The binder covered a patch of a 2'-5' RNA ligase family protein from Brachybacterium, made up of an exposed β-strand, a neighbouring helical stretch and the loop that follows it. All structures and binding outcomes described here were computed, not measured.

Target sequence: MHLTLQDAPSAEATIRRVQESLAEVDAVRPVPVQGLHLTMAGVGFTDEVAAGQLHEVSQQVFARAEAIESTPLVLDSMLIASEAVMFCAREESWLEELLTIQREAVDQVVGRREWGPFHPHVSIAYADAMTAVDEVRDALEDHVAVLEPVEIERPVLTLMRLGRDRNVYEWDVVRELSLSR

Starting design, a 67-residue minibinder: MSEVEKLKEIAKKHGYKLTFPEDPEEEEEQTIEILFRRKNGKNYETIYLYSFKDGKFVLIAKAEKEL

Structure prediction before any mutation:
């Protein structure tokens, strides 16, 4: 499950401008605007989770999520890692509550998982198997000297199925819920 | 070039203050991350060097600069 962007033209413009500076870095591939998301809880692979289990997880999560009122997602830092360039989201109590709802539903319906730490972020570019951190840093120098928070006012809780080959940019939306009023 | 030497070159190139909270071990898998954040109306760049030890990230070097 993910949070996706809705009606975020200012945030999209900022992200696109940063991505344009990365165009000359051969080692990275920008994420298309329609592919931008914040990852939350994964339900599982389609060959490991029955369709009835997926439906039950969806029903529990979306029923409980209707009581959540979001604030804007604030992307107030940027991280360059070996595998991705990302904006990091500020921690929010509603975001932690939404994650708890998701993890509880998956644990109950599919089975208990070892859940890792939650570091909310939006990836804007992926690196192919190369370490190009200093090259990416140099390409972004002018943007990060004047970094301002990026706000996403209308986060959308989205259950999606990735494409058949784990292509991050190809997925089917199964269910959506706008968390803003 | 080792990741420690790469970090030293980056720090020298960009004028960062480099510290080593843990002694580096050259044969371990290492990775670099660069964080840009706003704090108190100012922008900062922090470079982290991590080593993987027994499935854990261990911070072995840090460099920071106000932008």
């Amino acid at each position: 499950m993910h949070l996706t962007l809705q009606d975020a033209p200012s945030a999209e413009a900022t992200i696109r401008r940063v991505q344009e500076s990365l165009a000359e870095v051969d080692a990275v591939r920008p994420v298309p605007v329609q592919g931008l998301h914040l990852t939350m809880a994964g339900v599982g692979f389609t060959d490991e989770v029955a369709a009835g289990q997926l439906h039950e997880v969806s029903q529990q999560v979306f029923a409980r999520a209707e009581a959540i009122e979001s604030t804007p997602l604030v992307l107030d830092s940027m991280l360059i890692a070996s595998e991705a360039v990302m904006f990091c989201a500020r921690e929010e109590s509603w975001l932690e509550e939404l994650l708890t709802i998701q993890r509880e539903a998956v644990d109950q319906v599919v089975g208990r998982r070892e859940w890792g730490p939650f570091h909310p972020h939006v990836s804007i570019a992926y690196a192919d198997a190369m370490t190009a951190v200093d090259e990416v840093r140099d390409a972004l120098e002018d943007h990060v000297a004047v970094l301002e928070p990026v706000e996403i006012e209308r986060p959308v809780l989205t259950l999606m199925r990735l494409g058949r080959d784990r292509n991050v940019y190809e997925w089917d939306v199964v269910r959506e819920l706008s968390l803003s009023r | 070039m080792s990741e420690v030497e790469k970090l030293k070159e980056i720090a020298k190139k960009h004028g960062y203050k480099l510290t080593f909270p843990e002694d580096p071990e050259e044969e371990e898998e290492q990775t670099i991350e660069i964080l840009f954040r706003r704090k108190n109306g100012k922008n900062y760049e922090t470079i982290y060097l991590y080593s993987f030890k027994d499935g854990k990230f261990v911070l072995i070097a840090k460099a920071e600069k106000e932008l």

In the starting model, the binder's second strand paired with the target strand through backbone hydrogen bonds from Ile34 to target Ile80 and from Phe36 to target Met78. The binder's first helix lay against target Asp134, Arg137 and Asp138, and its third strand reached target Arg137 and Ala145. Each variant was built on, and compared with, the current lead, initially the starting design.

## Variant 1: E33K

E33K left predicted affinity essentially unchanged, and the starting design remained the lead. On the binder's second strand, lysine lay against target Leu79 and Ala81 just as glutamate had, suggesting that this contact depended more on the carbon stem than on the charge.

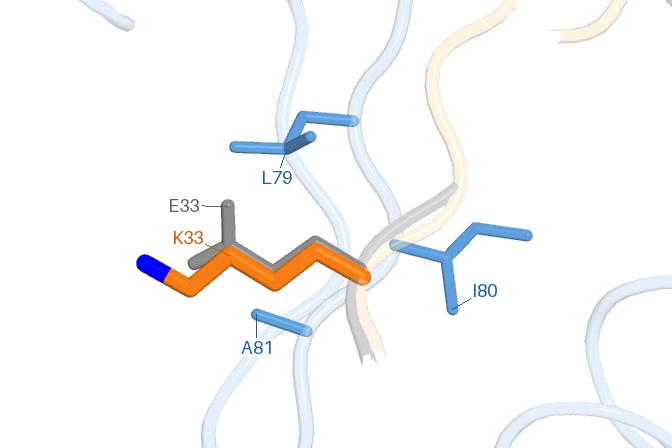
E33K beside target Leu79, Ile80 and Ala81, with the old side chain gray, the new one orange and target residues blue. The close-ups each come from a single predicted structure, whose polar contacts are dashed; the text counts only contacts that most of the models share.

## Variant 2: K6S/R38L/N43F

Predicted affinity fell with K6S/R38L/N43F. Binder Arg38 had formed a salt bridge with target Glu148, and Asn43 a hydrogen bond to the backbone of target Ala145, while Lys6 had no stable contact. Neither hydrophobic replacement could supply those polar interactions, but the variant could not be docked reliably, so the cause remained uncertain.

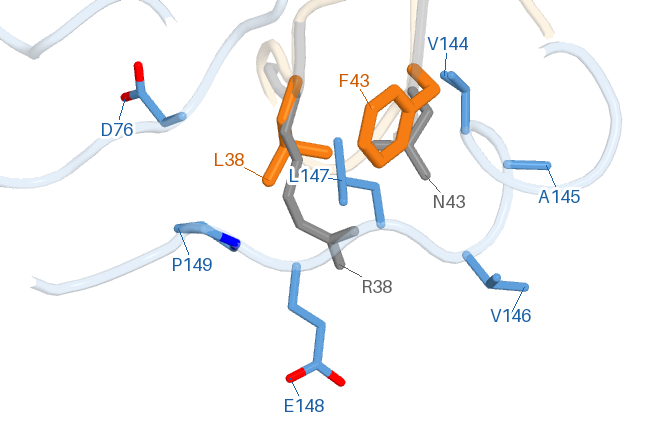
N43F and R38L near target Asp76 and the Val144–Pro149 segment.

## Variant 3: L35P

L35P caused a steep fall in predicted affinity and left no dependable model of the complex. Leu35 had rested on target Leu79, between the binder residues that pair with the target's backbone. Proline lacks an amide hydrogen and fits β-strands poorly, so it probably distorted the pairing strand.

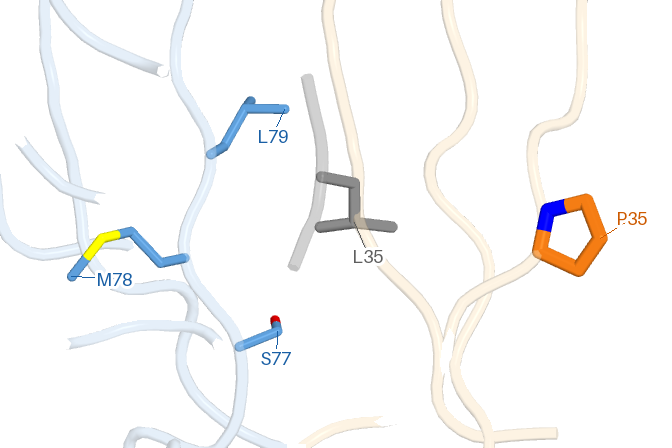
L35P, laid onto the earlier design's pose, beside target Ser77, Met78 and Leu79.

## Variant 4: N43V

With N43V, predicted affinity rose, and the variant became the current lead. This third-strand position exchanged its hydrogen bond to target Ala145 for hydrophobic contact with target Leu147. Binder Phe36 also reached Leu147, and Arg38 bonded to the backbone of target Val146. The new nonpolar cluster apparently outweighed the contacts lost by binder Lys13 with target Asp138, His14 with Arg137 and Phe36 with Met78.

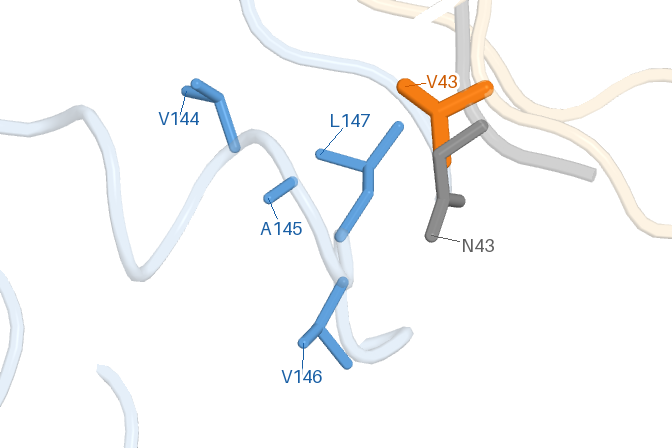
N43V against target Val144, Ala145, Val146 and Leu147.

## Variant 5: H14Y/P21L/V43L

H14Y/P21L/V43L raised predicted affinity and took over as lead. The longer Leu43 touched target Ala145 as well as Leu147, and binder Ile32 gained contact with target Val133, although Phe36 left target Ile80. Binder positions 14 and 21 made no lasting target contact before or after. Leu43 was thus a plausible contributor, but its effect was not isolated.

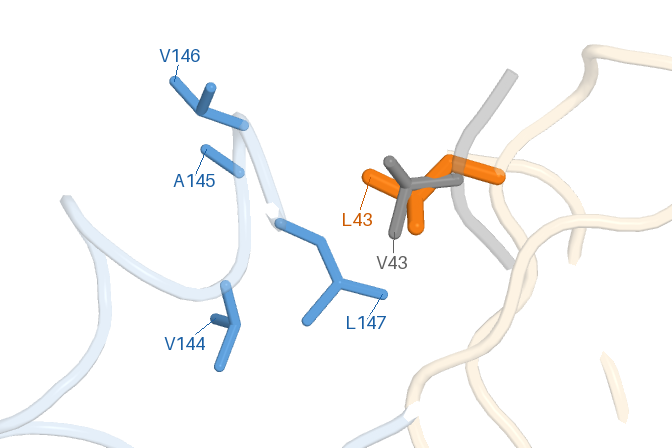
V43L against target Val144, Ala145, Val146 and Leu147.

## Variant 6: L35I/F36I/R38F/L43F

Predicted affinity dropped sharply for L35I/F36I/R38F/L43F. Binder Ile35 only grazed target Leu79, and Ile36 kept its backbone bond but lost the phenyl ring's contacts with target Arg137 and Leu147. Phe38 gave up target Val146 for Asp76 and Pro149, while Phe43 shifted from target Ala145 toward Glu148. Thinner packing along the binder's second strand may have outweighed the new contacts.

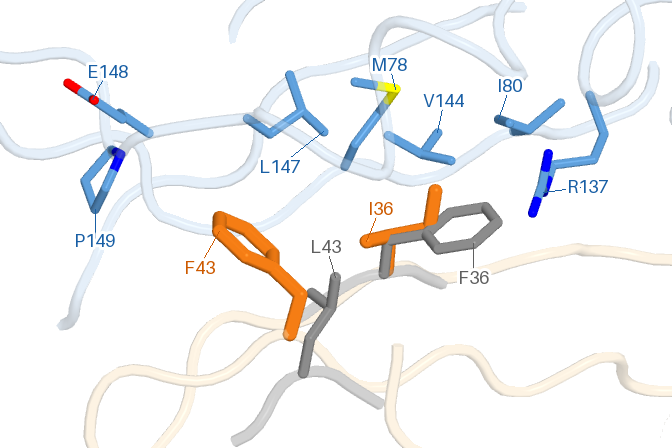
F36I and L43F among target Met78, Ile80, Arg137, Val144 and Leu147–Pro149.

## Variant 7: E33K

On the current lead, E33K lowered predicted affinity. It removed a like-charge approach to target Glu83, but the lysine touched only target Ala81 and no longer Leu79. Binder Phe36 and Leu43 also lost their packing on target Leu147, settling against Ile80 and Val144, respectively. That rearrangement may explain why a previously neutral mutation was now costly.

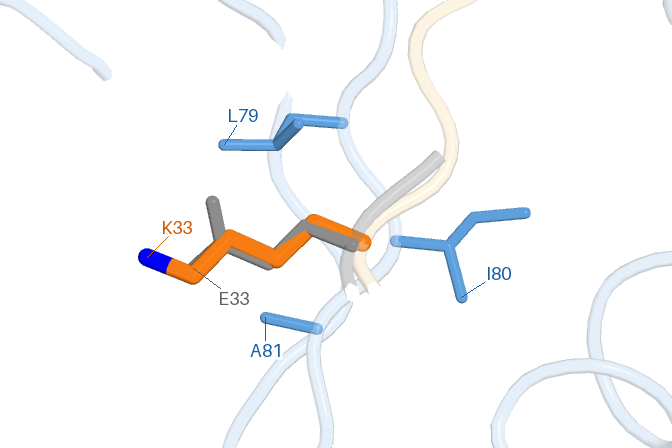
E33K beside target Leu79, Ile80 and Ala81.

## Variant 8: E45Q

A large fall in predicted affinity followed E45Q. Glu45, on the binder's third strand, had formed a salt bridge with target Arg137, whereas glutamine merely lay against it. Because the side chains are nearly the same size, the negative charge was most likely what mattered.

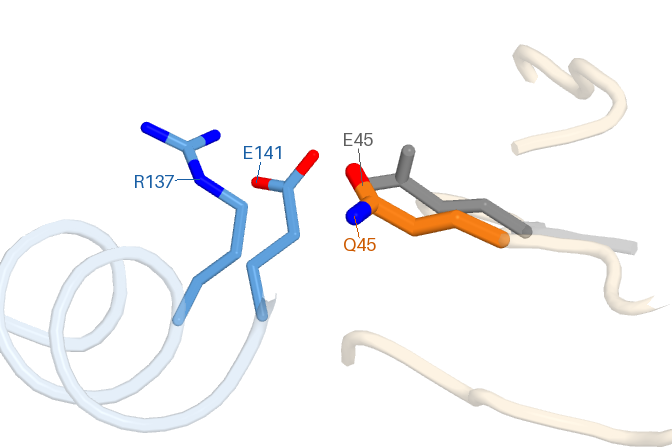
E45Q near target Arg137 and Glu141.

## Variant 9: E33A/I34V/F36I/E45K

E33A/I34V/F36I/E45K sent predicted affinity far below the lead's, and the binder's placement became uncertain. The second-strand mutations shrank side chains that had covered target Leu79, Ala81, Val133, Arg137, Val144 and Leu147. E45K replaced the salt-bridge partner of Arg137 with a like charge, which, given variant 8, could by itself have been damaging.

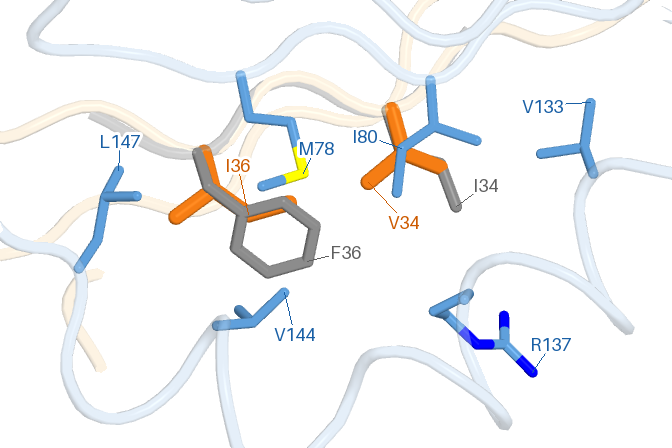
F36I and I34V with target Met78, Ile80, Val133, Arg137, Val144 and Leu147.

## Variant 10: E33R/L35V/R38A/L43Y

Predicted affinity fell heavily with E33R/L35V/R38A/L43Y. Binder Arg33 gained a salt bridge to target Glu83, Val35 still touched target Leu79, and Tyr43 both packed on target Leu147 and bonded to its backbone. However, Ala38 could not bond to target Val146, and contacts from binder position 43 to Ala145 and Phe36 to Leu147 disappeared. These losses possibly exceeded the polar gains.

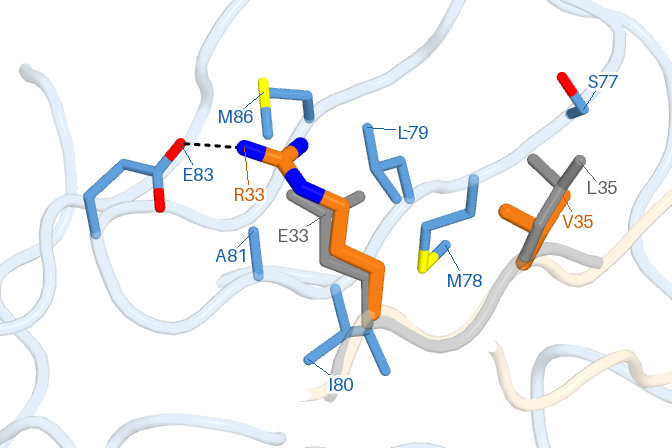
E33R and L35V beside target Ser77–Ala81, Glu83 and Met86.

## Variant 11: I32L/I34V/L35M/F36I

The second-strand mutations I32L/I34V/L35M/F36I reduced predicted affinity. Backbone pairing survived, and binder Met35 still covered target Leu79. Yet Leu32 only brushed target Val133, Val34 no longer packed on Val133 or Arg137, and Ile36 traded Arg137 for target Met78. Strand pairing seemed to need side chains that also reached the target helix.

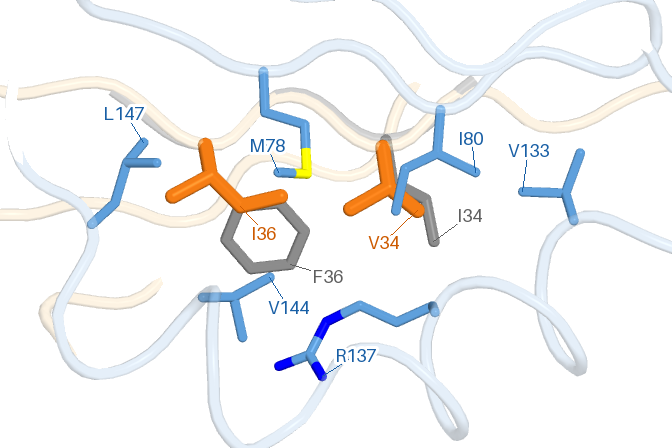
F36I and I34V with target Met78, Ile80, Val133, Arg137, Val144 and Leu147.

## Variant 12: E26D/E33K/R37A/L43I

Predicted affinity rose with E26D/E33K/R37A/L43I, which became the current lead. Binder Ile43 packed on target Val146 and Leu147, rather than Ala145 and Leu147, and Arg38 added a bond to the Leu147 backbone. Position 37 was marginal to the interface before and after, position 26 lay outside it, and Lys33 touched only target Ala81. Since E33K alone had hurt the same parent, the gain probably involved the other mutations, perhaps through a closer fit at position 43.

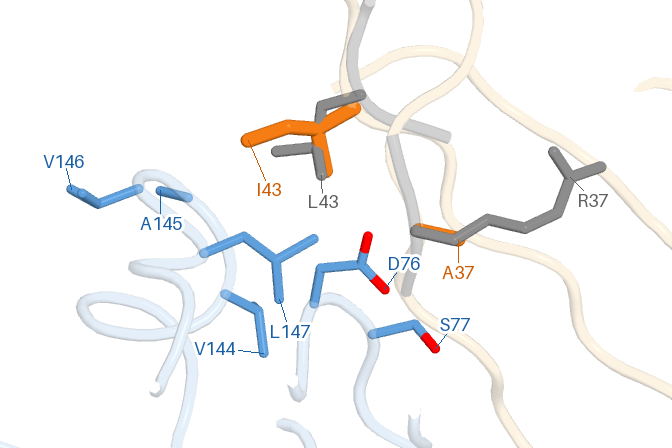
L43I and R37A near target Asp76, Ser77 and Val144–Leu147.

## Variant 13: L21P/E28G/A37R/I43N

L21P/E28G/A37R/I43N brought a marked fall in predicted affinity. Binder Asn43 returned to the backbone of target Ala145, abandoning Val146 and Leu147, while Arg37 rested on target Ser77. Binder Phe36 lost Leu147, Arg38 lost Val146 and Ile32 lost target Val133. This largely reversed the gains of variant 4, although the loop mutations at 21 and 28, away from the target, may also have contributed.

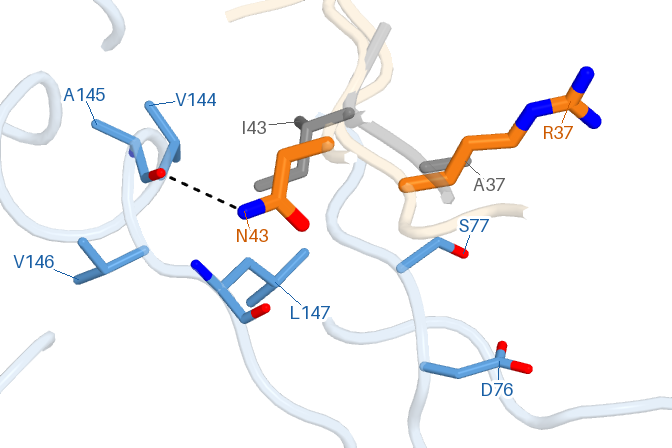
I43N and A37R near target Asp76, Ser77 and Val144–Leu147.

## Variant 14: Y16L/E28A/K33V/K53E

For Y16L/E28A/K33V/K53E, predicted affinity declined. Binder Val33 touched target Leu79 instead of Ala81, Leu16 lost tyrosine's glancing contact with target Arg137, and positions 28 and 53 stayed clear of the target. Binder Tyr14 even gained a hydrogen bond to target Asp138, so the contacts offered no clear explanation.

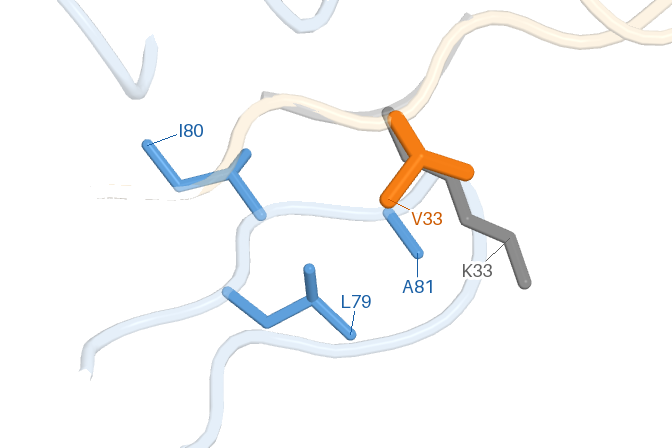
K33V beside target Leu79, Ile80 and Ala81.

## Variant 15: L7F

L7F lowered predicted affinity. Neither side chain at this first-helix position made stable contact with the target, though the helix gained contacts from Ile10 to target Asp134, Lys13 to Asp138 and Tyr14 to Arg137. These did not account for the fall; the larger ring may have disturbed the binder's own packing.

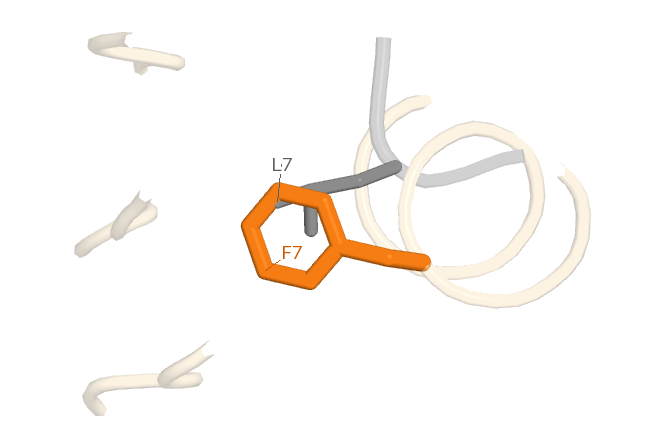
L7F in the binder, with no target residue close enough to be drawn.

## Variant 16: I10M/Y16L/E27D/V58K

I10M/Y16L/E27D/V58K increased predicted affinity and was carried forward. The flexible Met10 reached target Asp134, which Ile10 had not done in the lead. Binder Lys13 formed a salt bridge with target Asp138, and Tyr14 lay on target Arg137 while hydrogen-bonding to Asp138. Leu16, Asp27 and Lys58 made no persistent target contact. A better-seated helix was a plausible cause, although similar contacts had not sufficed in variant 15.

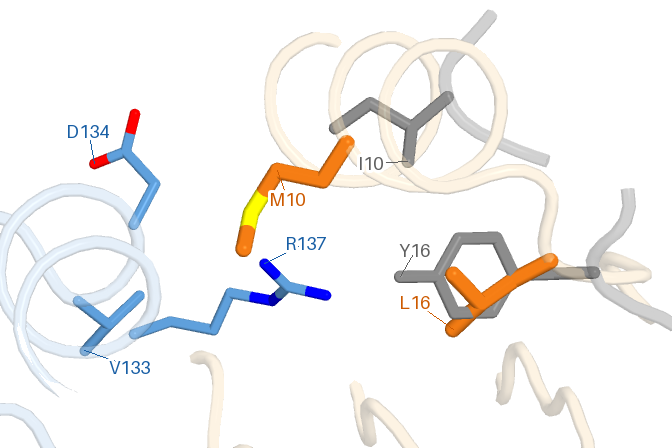
I10M and Y16L near target Val133, Asp134 and Arg137.

## Variant 17: I43K

Predicted affinity held about level with I43K, so the lead was retained. Lysine lost the packing on target Val146 but still lay against Leu147 and bonded to the Ala145 backbone, and binder Arg38 also packed on Leu147. Unlike asparagine, lysine has a long carbon stem that could apparently stand in for an aliphatic side chain.

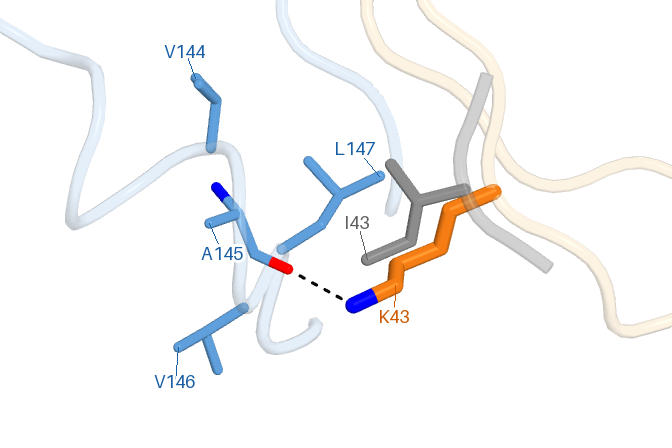
I43K against target Val144, Ala145, Val146 and Leu147.

## Final design and target preferences

Variant 16 was the best design, with a confidently modelled interface and a predicted affinity far above the start. It carried I10M/H14Y/Y16L/P21L/E26D/E27D/E33K/R37A/N43I/V58K.

Final sequence: MSEVEKLKEMAKKYGLKLTFLEDPEDDEEQTIKILFARKNGKIYETIYLYSFKDGKFKLIAKAEKEL

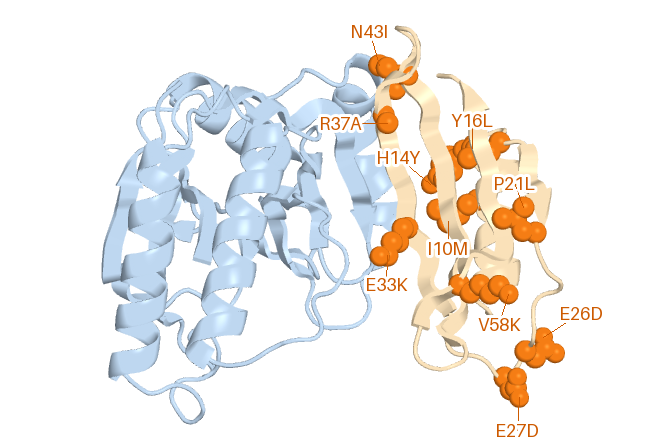
The final complex, with the target pale blue, the binder pale orange and side chains that differ from the start as orange spheres.

The predictions favored an intact binder strand paired with target Met78 and Ile80, with Ile32 and Ile34 covering target Val133, Leu35 on Leu79, and Phe36 spanning Arg137, Val144 and Leu147. Single mutations most clearly supported a negative charge at binder position 45, facing target Arg137, and nonpolar contact from position 43 to target Leu147. Valine, leucine and isoleucine at 43 all appeared in leads, and lysine was tolerated. The best design also used Arg38 to bind the backbone of target Val146 and Leu147, and Met10, Lys13 and Tyr14 to cover target Asp134, Arg137 and Asp138. Position 33 showed no consistent charge preference.

The predictions disfavored proline at binder position 35, loss of the charge at 45, asparagine at 43 and phenylalanine at 7. Smaller side chains at 34 and 36, replacement of Arg38 and aromatic rings at 43 also accompanied falls in predicted affinity, but were tested only in combination.